Researcher: The target is a glyoxalase from Alphaproteobacteria: MSLIRALDHINIRTADLAATKAFLVDVLGLAEGWRPPFPFPGAWLYAGDKDVVHLVQVDKPAADSAGSSLDHFAFDIADYDDALARIEKTGLPFRATATPGTSVRQIFVRDPNGVTIELNWKGPTPRG

The starting nanobody, numbered sequentially along its chain, is: DVQLVESGGGLVQPGGSLRLSCAASGDFSSPYNMGWYRQAPGKQRELVATIGVSGRTKYADSVKGRFTISRDNAKNTVYLQMNSLRPEDTAVYYCNARVFGRGGRSAEYWGQGTLVTVSS

Backbone model:
């Protein structure tokens, strides 16, 4: 049994909590939920029962993903067409790619903090 | 370059059925959207139906409930099942495919068209 079971969460520091929540919740469909009563502003955002993104409000904008060793993080998504439609509706720049020789497709977009997010669709569920 | 090959058009009586097929081939990633448009003589080309890679569909109001679009992603093929055909469905039907090319730019491709005639 491996020590690491799974990636538990991503933490994003943001100078604009409202805009970051609007993107992750209203566009990407995460849900805001319970958060421990920390003495600093923030939010915990859920995919199902998992608090996959933790937001912490800070005074100054942090660096974006450009030039960073941590290039991006990815969500496993259920529906490529829905994701594409949501991102197109924002008018934000994005890049769409496909993994050669597979059904896997990706959409790369930046959040309000300049953090690069991959929306990864693993293709239709195999039959039987 | 992408090539689209339609098939399945023909002459049919009102109330009849036809199934159109369109296979996409060429040097591309699989199309993220495929669909059917039609053009009757003297009219503008109009949307009939589209379908995305994960199955999300869109239909023109005039065909909703009578036509069904589907696709086979492994074959890059889109199908249009046309039931309860009416004389007003007479048109040349064009296959459409949208792909993301190198650099992420969307490109749109059209087939040569297949004639559907609905007449007594």
């Amino acid at each position: 049994m491996s020590l690491i079971r799974a990636l538990d969460h991503i933490n994003i520091r943001t100078a604009d909590l409202a805009a970051t929540k609007a993107f992750l919740v209203d566009v990407l469909g995460l849900a805001e939920g319970w958060r421990p009563p920390f003495p600093f502003p923030g939010a915990w955002l859920y995919a199902g029962d998992k608090d996959v993104v933790h937001l912490v409000q800070v005074d100054k904008p942090a660096a974006d993903s450009a030039g960073s060793s941590l290039d991006h993080f990815a969500f496993d998504i259920a529906d490529y067409d829905d994701a594409l439609a949501r991102i197109e509706k924002t008018g934000l720049p994005f890049r769409a790619t496909a993994t050669p020789g597979t059904s896997v497709r990706q959409i790369f977009v930046r959040d309000p903090n300049g953090v690069t997010i991959e929306l990864n669709w693993k293709g239709p569920t195999p039959r039987g | 370059d992408v090539q689209l090959v339609e098939s399945g058009g023909g002459l049919v009586q009102p109330g009849g059925s036809l199934r159109l097929s369109c296979a996409a081939s060429g040097d591309f990633s699989s199309p993220y959207n495929m669909g059917w448009y039609r053009q009757a003589p003297g009219k503008q080309r109009e949307l009939v139906a589209t379908i995305g890679v994960s199955g999300r569909t869109k239909y023109a109001d005039s065909v909703k409930g009578r036509f069904t679009i589907s696709r086979d992603n492994a074959k890059n093929t889109v199908y249009l099942q046309m039931n309860s055909l009416r004389p007003e469905d007479t048109a040349v039907y064009y296959c459409n495919a949208r792909v993301f090319g190198r650099g992420g730019r969307s490109a749109e491709y059209w087939g040569q068209g297949t004639l559907v005639t609905v007449s007594s």

Modeller: All structures and binding outcomes here are computed predictions, not measurements.

Researcher: The first trial pairs Ser54Asn in the binder's CDR2 with Phe100Trp in CDR3. Ser54 hydrogen-bonds to target Asp79, Asp81 and the Tyr80 backbone, while Phe100 rests against target Leu84, Phe94 and Ala96. Does the pair improve predicted recognition?

Modeller: No, predicted recognition worsens sharply. No reliable binding arrangement emerges. Both side chains grow, so crowding is possible, but neither substitution can be blamed alone.

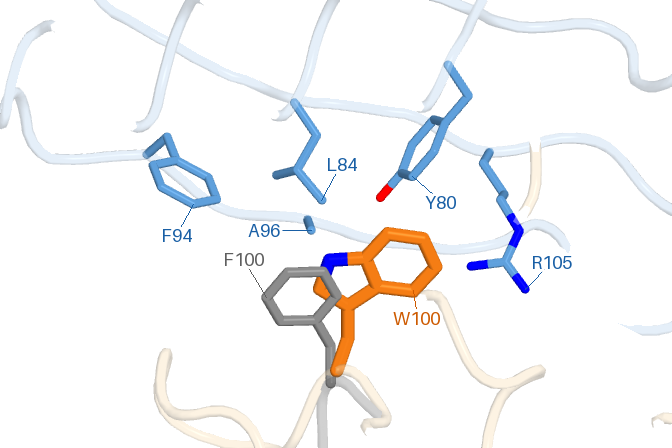
Phe100Trp is overlaid on the earlier pose, with the old side chain gray, the new one orange, and target residues including Leu84, Phe94 and Ala96 blue. Each close-up shows one of several predicted models, with close polar atoms joined by dashes; some don't hold up in repeat predictions, and the text doesn't count them.

Researcher: Ser54 also touches target Trp121. True or false: Ser54His alone would outperform the starting design.

Modeller: False, it is predicted to underperform badly, and its position on the target is uncertain. A ring probably cannot reproduce the close hydrogen bonds that serine's small hydroxyl makes with the aspartates.

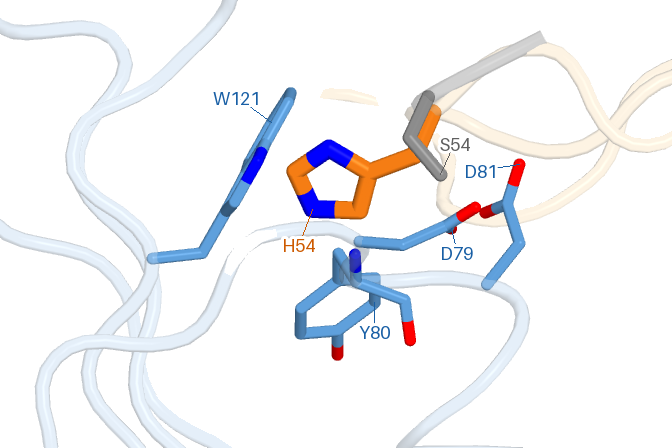
Ser54His is overlaid on the earlier pose beside target Asp79, Tyr80, Asp81 and Trp121.

Researcher: In CDR1, Ser30 makes a backbone hydrogen bond to target Arg105. With Ser30Phe, would you expect a stronger or weaker binder?

Modeller: Stronger, by prediction, and it becomes the baseline. The ring lies against target Tyr80, Ala96, Thr97, Ala98 and Arg105, probably burying surface that serine leaves uncovered. Binder Ser54 also settles against target Asp79 and Tyr80, and binder Asn73 against target Ser103.

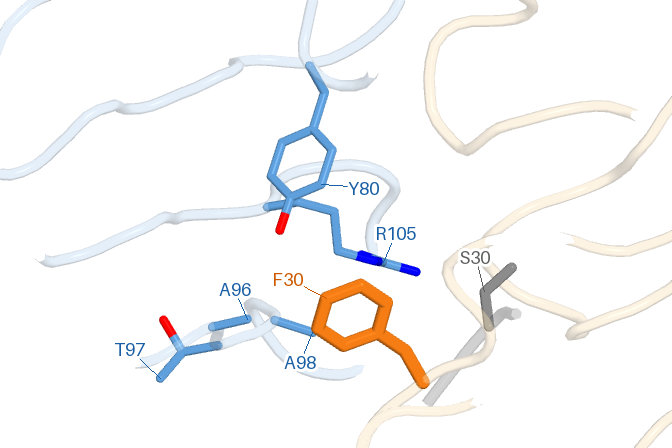
Ser30Phe is shown with target Tyr80, Ala96, Thr97, Ala98 and Arg105.

Researcher: Phe100Leu replaces the ring touching target Leu84, Phe94 and Ala96. Would that be a stronger or weaker candidate?

Modeller: Much weaker, it seems from the prediction, which cannot place the binder reliably. Leucine is hydrophobic too, so that property alone appears insufficient here.

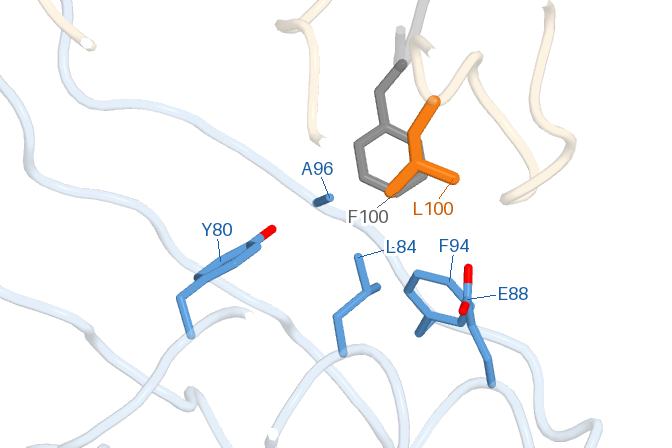
Phe100Leu is shown with target Leu84, Glu88, Phe94 and Ala96.

Researcher: Phe30Asp replaces the ring lying against target Tyr80, Arg105 and the Ala96 to Ala98 strand. Does it improve recognition?

Modeller: No, computed recognition is far worse, with no dependable complex. Although target Arg105 offers a positive charge, aspartate probably sacrifices too much packing and is costly to bury.

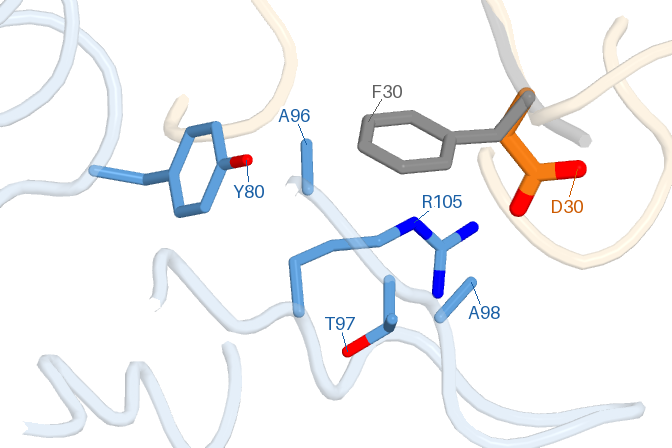
Phe30Asp is overlaid on the earlier pose near target Tyr80, Ala96, Ala98 and Arg105.

Researcher: In CDR2, Gly52 grazes target Asp81. Val53 contacts target Tyr80, Arg105 and Trp121, and its backbone hydrogen-bonds to Asp81. True or false: Gly52Arg with Val53Ser would beat the baseline.

Modeller: False, it is predicted to fall far behind, and no trustworthy placement emerges. Arginine may not fit, or serine may give up valine's hydrophobic contact; this trial cannot separate the two.

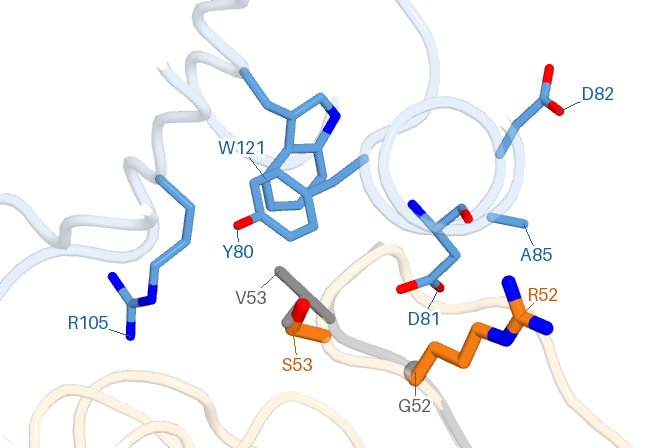
Gly52Arg and Val53Ser are overlaid on the earlier pose near target Tyr80, Asp81, Arg105 and Trp121.

Researcher: If Phe30Pro replaces the ring beside target Tyr80 and the Ala96 strand, would you call the binder stronger or weaker?

Modeller: Weaker, as modelled. Proline only brushes target Ala98 and Arg105. Binder Asn73 loses its contacts with target Ser103 and Arg105, and binder Arg71 comes near the similarly charged Arg105. Lost packing is the likely cause, perhaps compounded by repulsion.

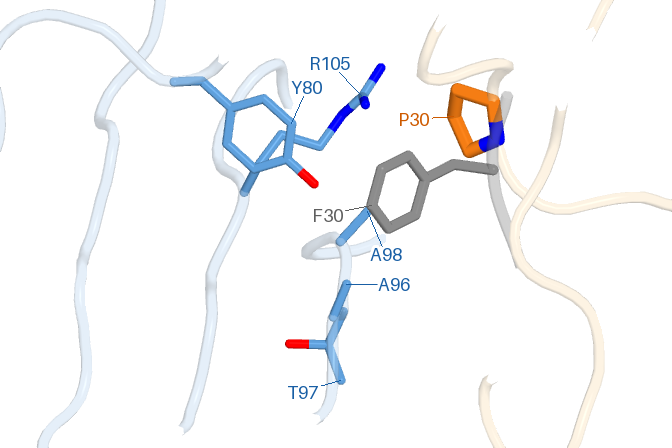
Phe30Pro is shown with target Tyr80, Ala96, Ala98 and Arg105.

Researcher: Phe100Trp now comes alone, enlarging the ring against target Leu84, Phe94 and Ala96. Is this a stronger or weaker candidate?

Modeller: Weaker, the prediction suggests. Tryptophan touches the same residues, so the contacts do not explain the decline.

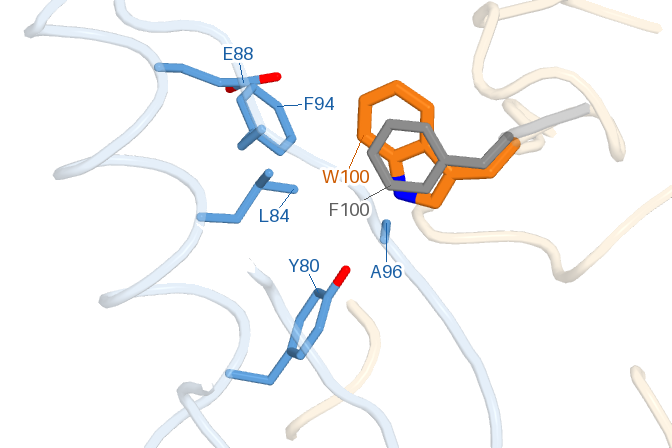
Phe100Trp is shown with target Leu84, Glu88, Phe94 and Ala96.

Researcher: Val53Ile lengthens the side chain meeting target Tyr80, Arg105 and Trp121. Does it confer better recognition?

Modeller: Yes, predicted recognition improves, and Ile53 joins Phe30 in the baseline. It keeps those partners and the backbone bond to target Asp81. Its extra carbon may fill the space beside the aromatic rings better, though the contacts do not establish this. Some even disappear elsewhere, including that between binder Phe30 and target Ala96.

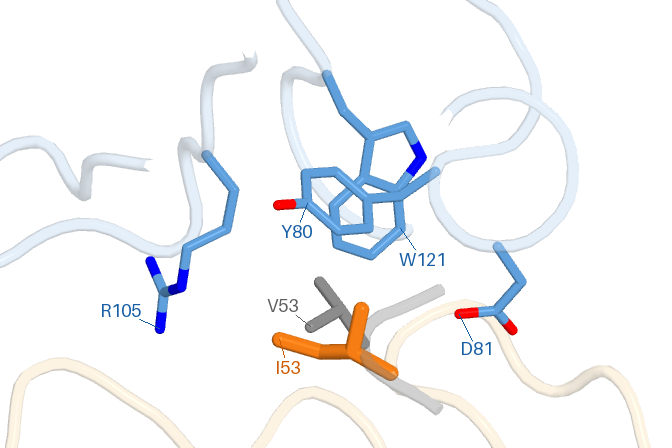
Val53Ile is shown with target Tyr80, Asp81, Arg105 and Trp121.

Researcher: Ile53 sits against those same target residues, and the backbone of binder Gly55 also bonds to Asp81. True or false: Ile53Phe with Gly55Thr would outperform the baseline.

Modeller: False, it is expected to underperform by a wide margin. Both positions keep their contacts, which leaves the loss unexplained. The ring could be too bulky, or the loop could need glycine's flexibility, but neither substitution is isolated.

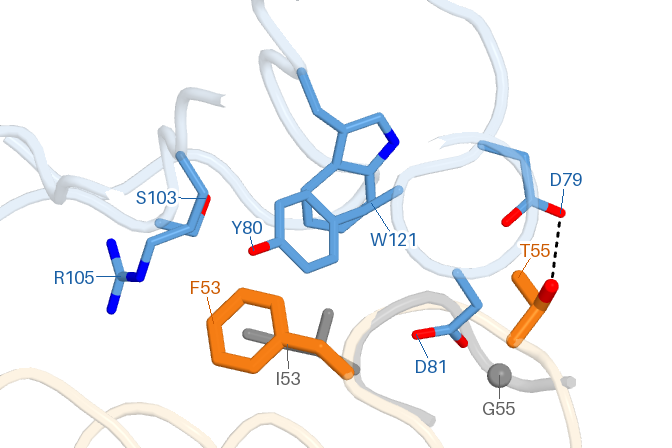
Ile53Phe and Gly55Thr are shown with target Tyr80, Asp81, Arg105 and Trp121.

Researcher: Ser29 in CDR1 scarcely reaches target Ala98, while Phe100 covers target Leu84, Phe94 and Ala96. With Ser29Thr and Phe100Gly together, is the binder stronger or weaker?

Modeller: Stronger, in the prediction, and both enter the baseline. Thr29 hydrogen-bonds to the target's Ala96 backbone and leans on Thr97, while Gly100 hardly meets Ala96. Binder Tyr32 gains contact with target Phe94 and Ala96, and binder Phe30 regains Ala96. In CDR2, Ile53 loses target Arg105 and Ser54 loses target Tyr80. Removing the ring may let CDR1 settle along the strand, with threonine securing it, but neither substitution earns the credit alone.

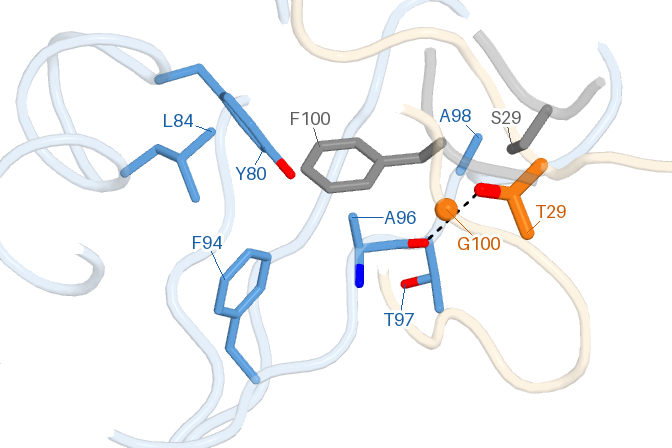
Ser29Thr and Phe100Gly are shown with target Leu84, Phe94, Ala96, Thr97 and Ala98.

Researcher: Binder Gly52 lightly touches target Asp81, and the binder's own Arg105, in CDR3, skims target Phe94 and Arg95. Would Gly52Ala with Arg105Gly be a stronger or weaker candidate?

Modeller: Far weaker, it seems, as computed. Ala52 still only grazes Asp81, and Gly105 forms a backbone hydrogen bond with Phe94. Binder Arg56 gains salt bridges to target Asp79 and Asp81. However, Ile53 loses its bond to Asp81, and Thr29 and Tyr32 lose their packing against target Thr97 and Phe94, respectively. These losses may outweigh the new polar contacts, and either substitution could be responsible.

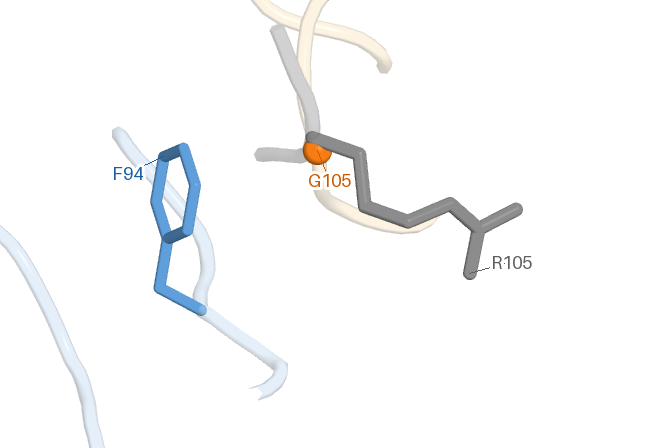
Binder Arg105Gly is shown beside target Phe94, with the old binder overlaid on the new pose.

Researcher: In the baseline's CDR2, Arg56 lies against target Asp81 and bonds to it through the backbone. Does Arg56Trp improve recognition?

Modeller: No, modelled recognition drops steeply, and the binder has no convincing placement. A flexible, positive side chain probably suits this acidic patch better than a bulky, neutral ring.

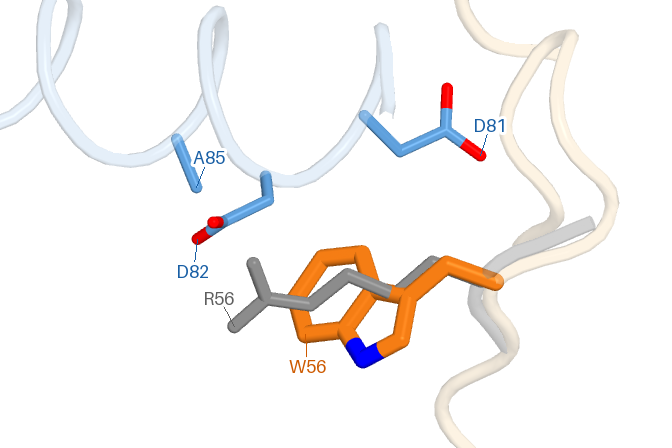
Arg56Trp is overlaid on the earlier pose near target Asp81, Asp82 and Ala85.

Researcher: Phe30 touches target Tyr80, Ala96, Thr97, Ala98 and Arg105. True or false: Phe30Trp would beat the baseline.

Modeller: False, it is predicted to do far worse. Tryptophan keeps all those partners except Thr97, but binder Thr29 loses its hold on the strand, and binder Gly104 loses a backbone hydrogen bond with target Ala96. The larger ring plausibly pushes the loops away from the strand.

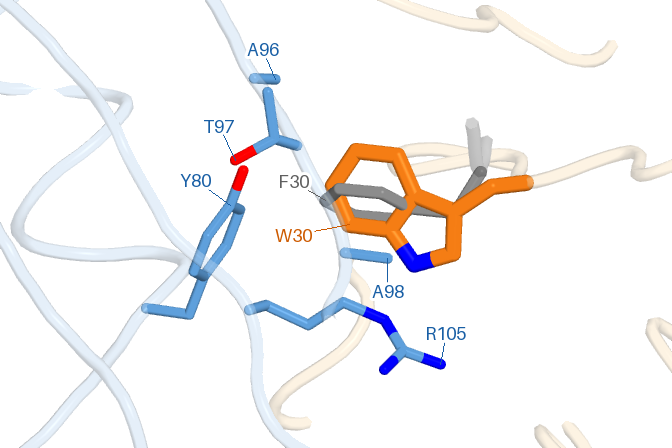
Phe30Trp is shown with target Tyr80, Ala96, Thr97, Ala98 and Arg105.

Researcher: Tyr32 in CDR1 rests on target Leu84, Phe94 and Ala96. Would you call the result of Tyr32Ile stronger or weaker?

Modeller: Much weaker, by prediction. Isoleucine makes only glancing contact with target Tyr80, Leu84 and Ala96. Binder Thr29 loses its strand contacts, and Phe30 loses target Tyr80. Tyrosine's reach probably both covers this hydrophobic patch and supports its neighbours in the loop.

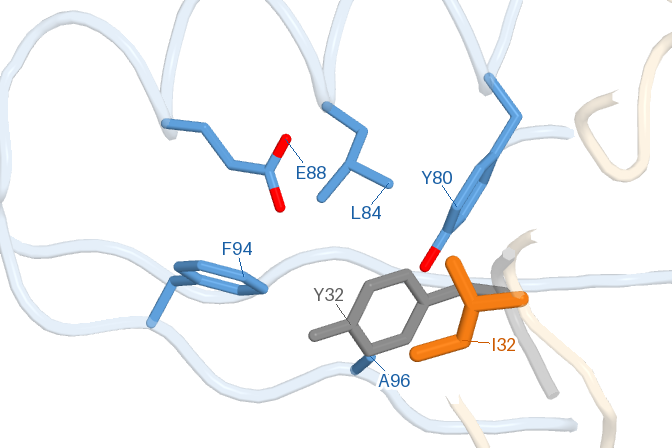
Tyr32Ile is shown with target Tyr80, Leu84, Phe94 and Ala96.

Researcher: Which design is best overall?

Modeller: The one carrying Ser29Thr, Ser30Phe, Val53Ile and Phe100Gly, which is predicted to bind far better than the start and has a confidently modelled interface.

Its sequence is: DVQLVESGGGLVQPGGSLRLSCAASGDFTFPYNMGWYRQAPGKQRELVATIGISGRTKYADSVKGRFTISRDNAKNTVYLQMNSLRPEDTAVYYCNARVGGRGGRSAEYWGQGTLVTVSS

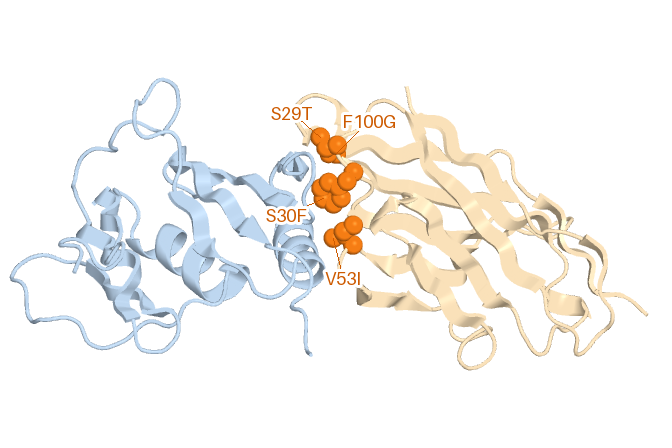
The whole final complex shows the target in pale blue and the binder in pale orange, with side chains that differ from the start as orange spheres.

Researcher: What does this target want from a binder?

Modeller: The predictions favor a close fit to two neighbouring surfaces. Across target Tyr80, Leu84 and Phe94 to Ala98, they favor phenylalanine at binder position 30 and tyrosine at 32. Threonine at 29, bonding to the strand, and glycine at 100 are supported only as a pair. CDR3 adds Gly104's backbone bond to target Ala96, Ser106 against target Phe94, and a salt bridge from Arg98 to target Glu88.

Around target Asp79 and Asp81, they favor a CDR2 whose backbone hydrogen-bonds to Asp81 from positions 53 to 56. That loop does best with hydrophobic isoleucine at 53 against target Tyr80 and Trp121, a small hydroxyl at 54 and arginine at 56. Keeping the glycines at 52 and 55 is prudent, although neither is changed alone.

The predictions argue against aspartate, proline or tryptophan at 30, isoleucine at 32, bulky rings at 54 or 56, and leucine or tryptophan at 100. They favor side chains that fill the available space while leaving the neighbouring backbone hydrogen bonds intact.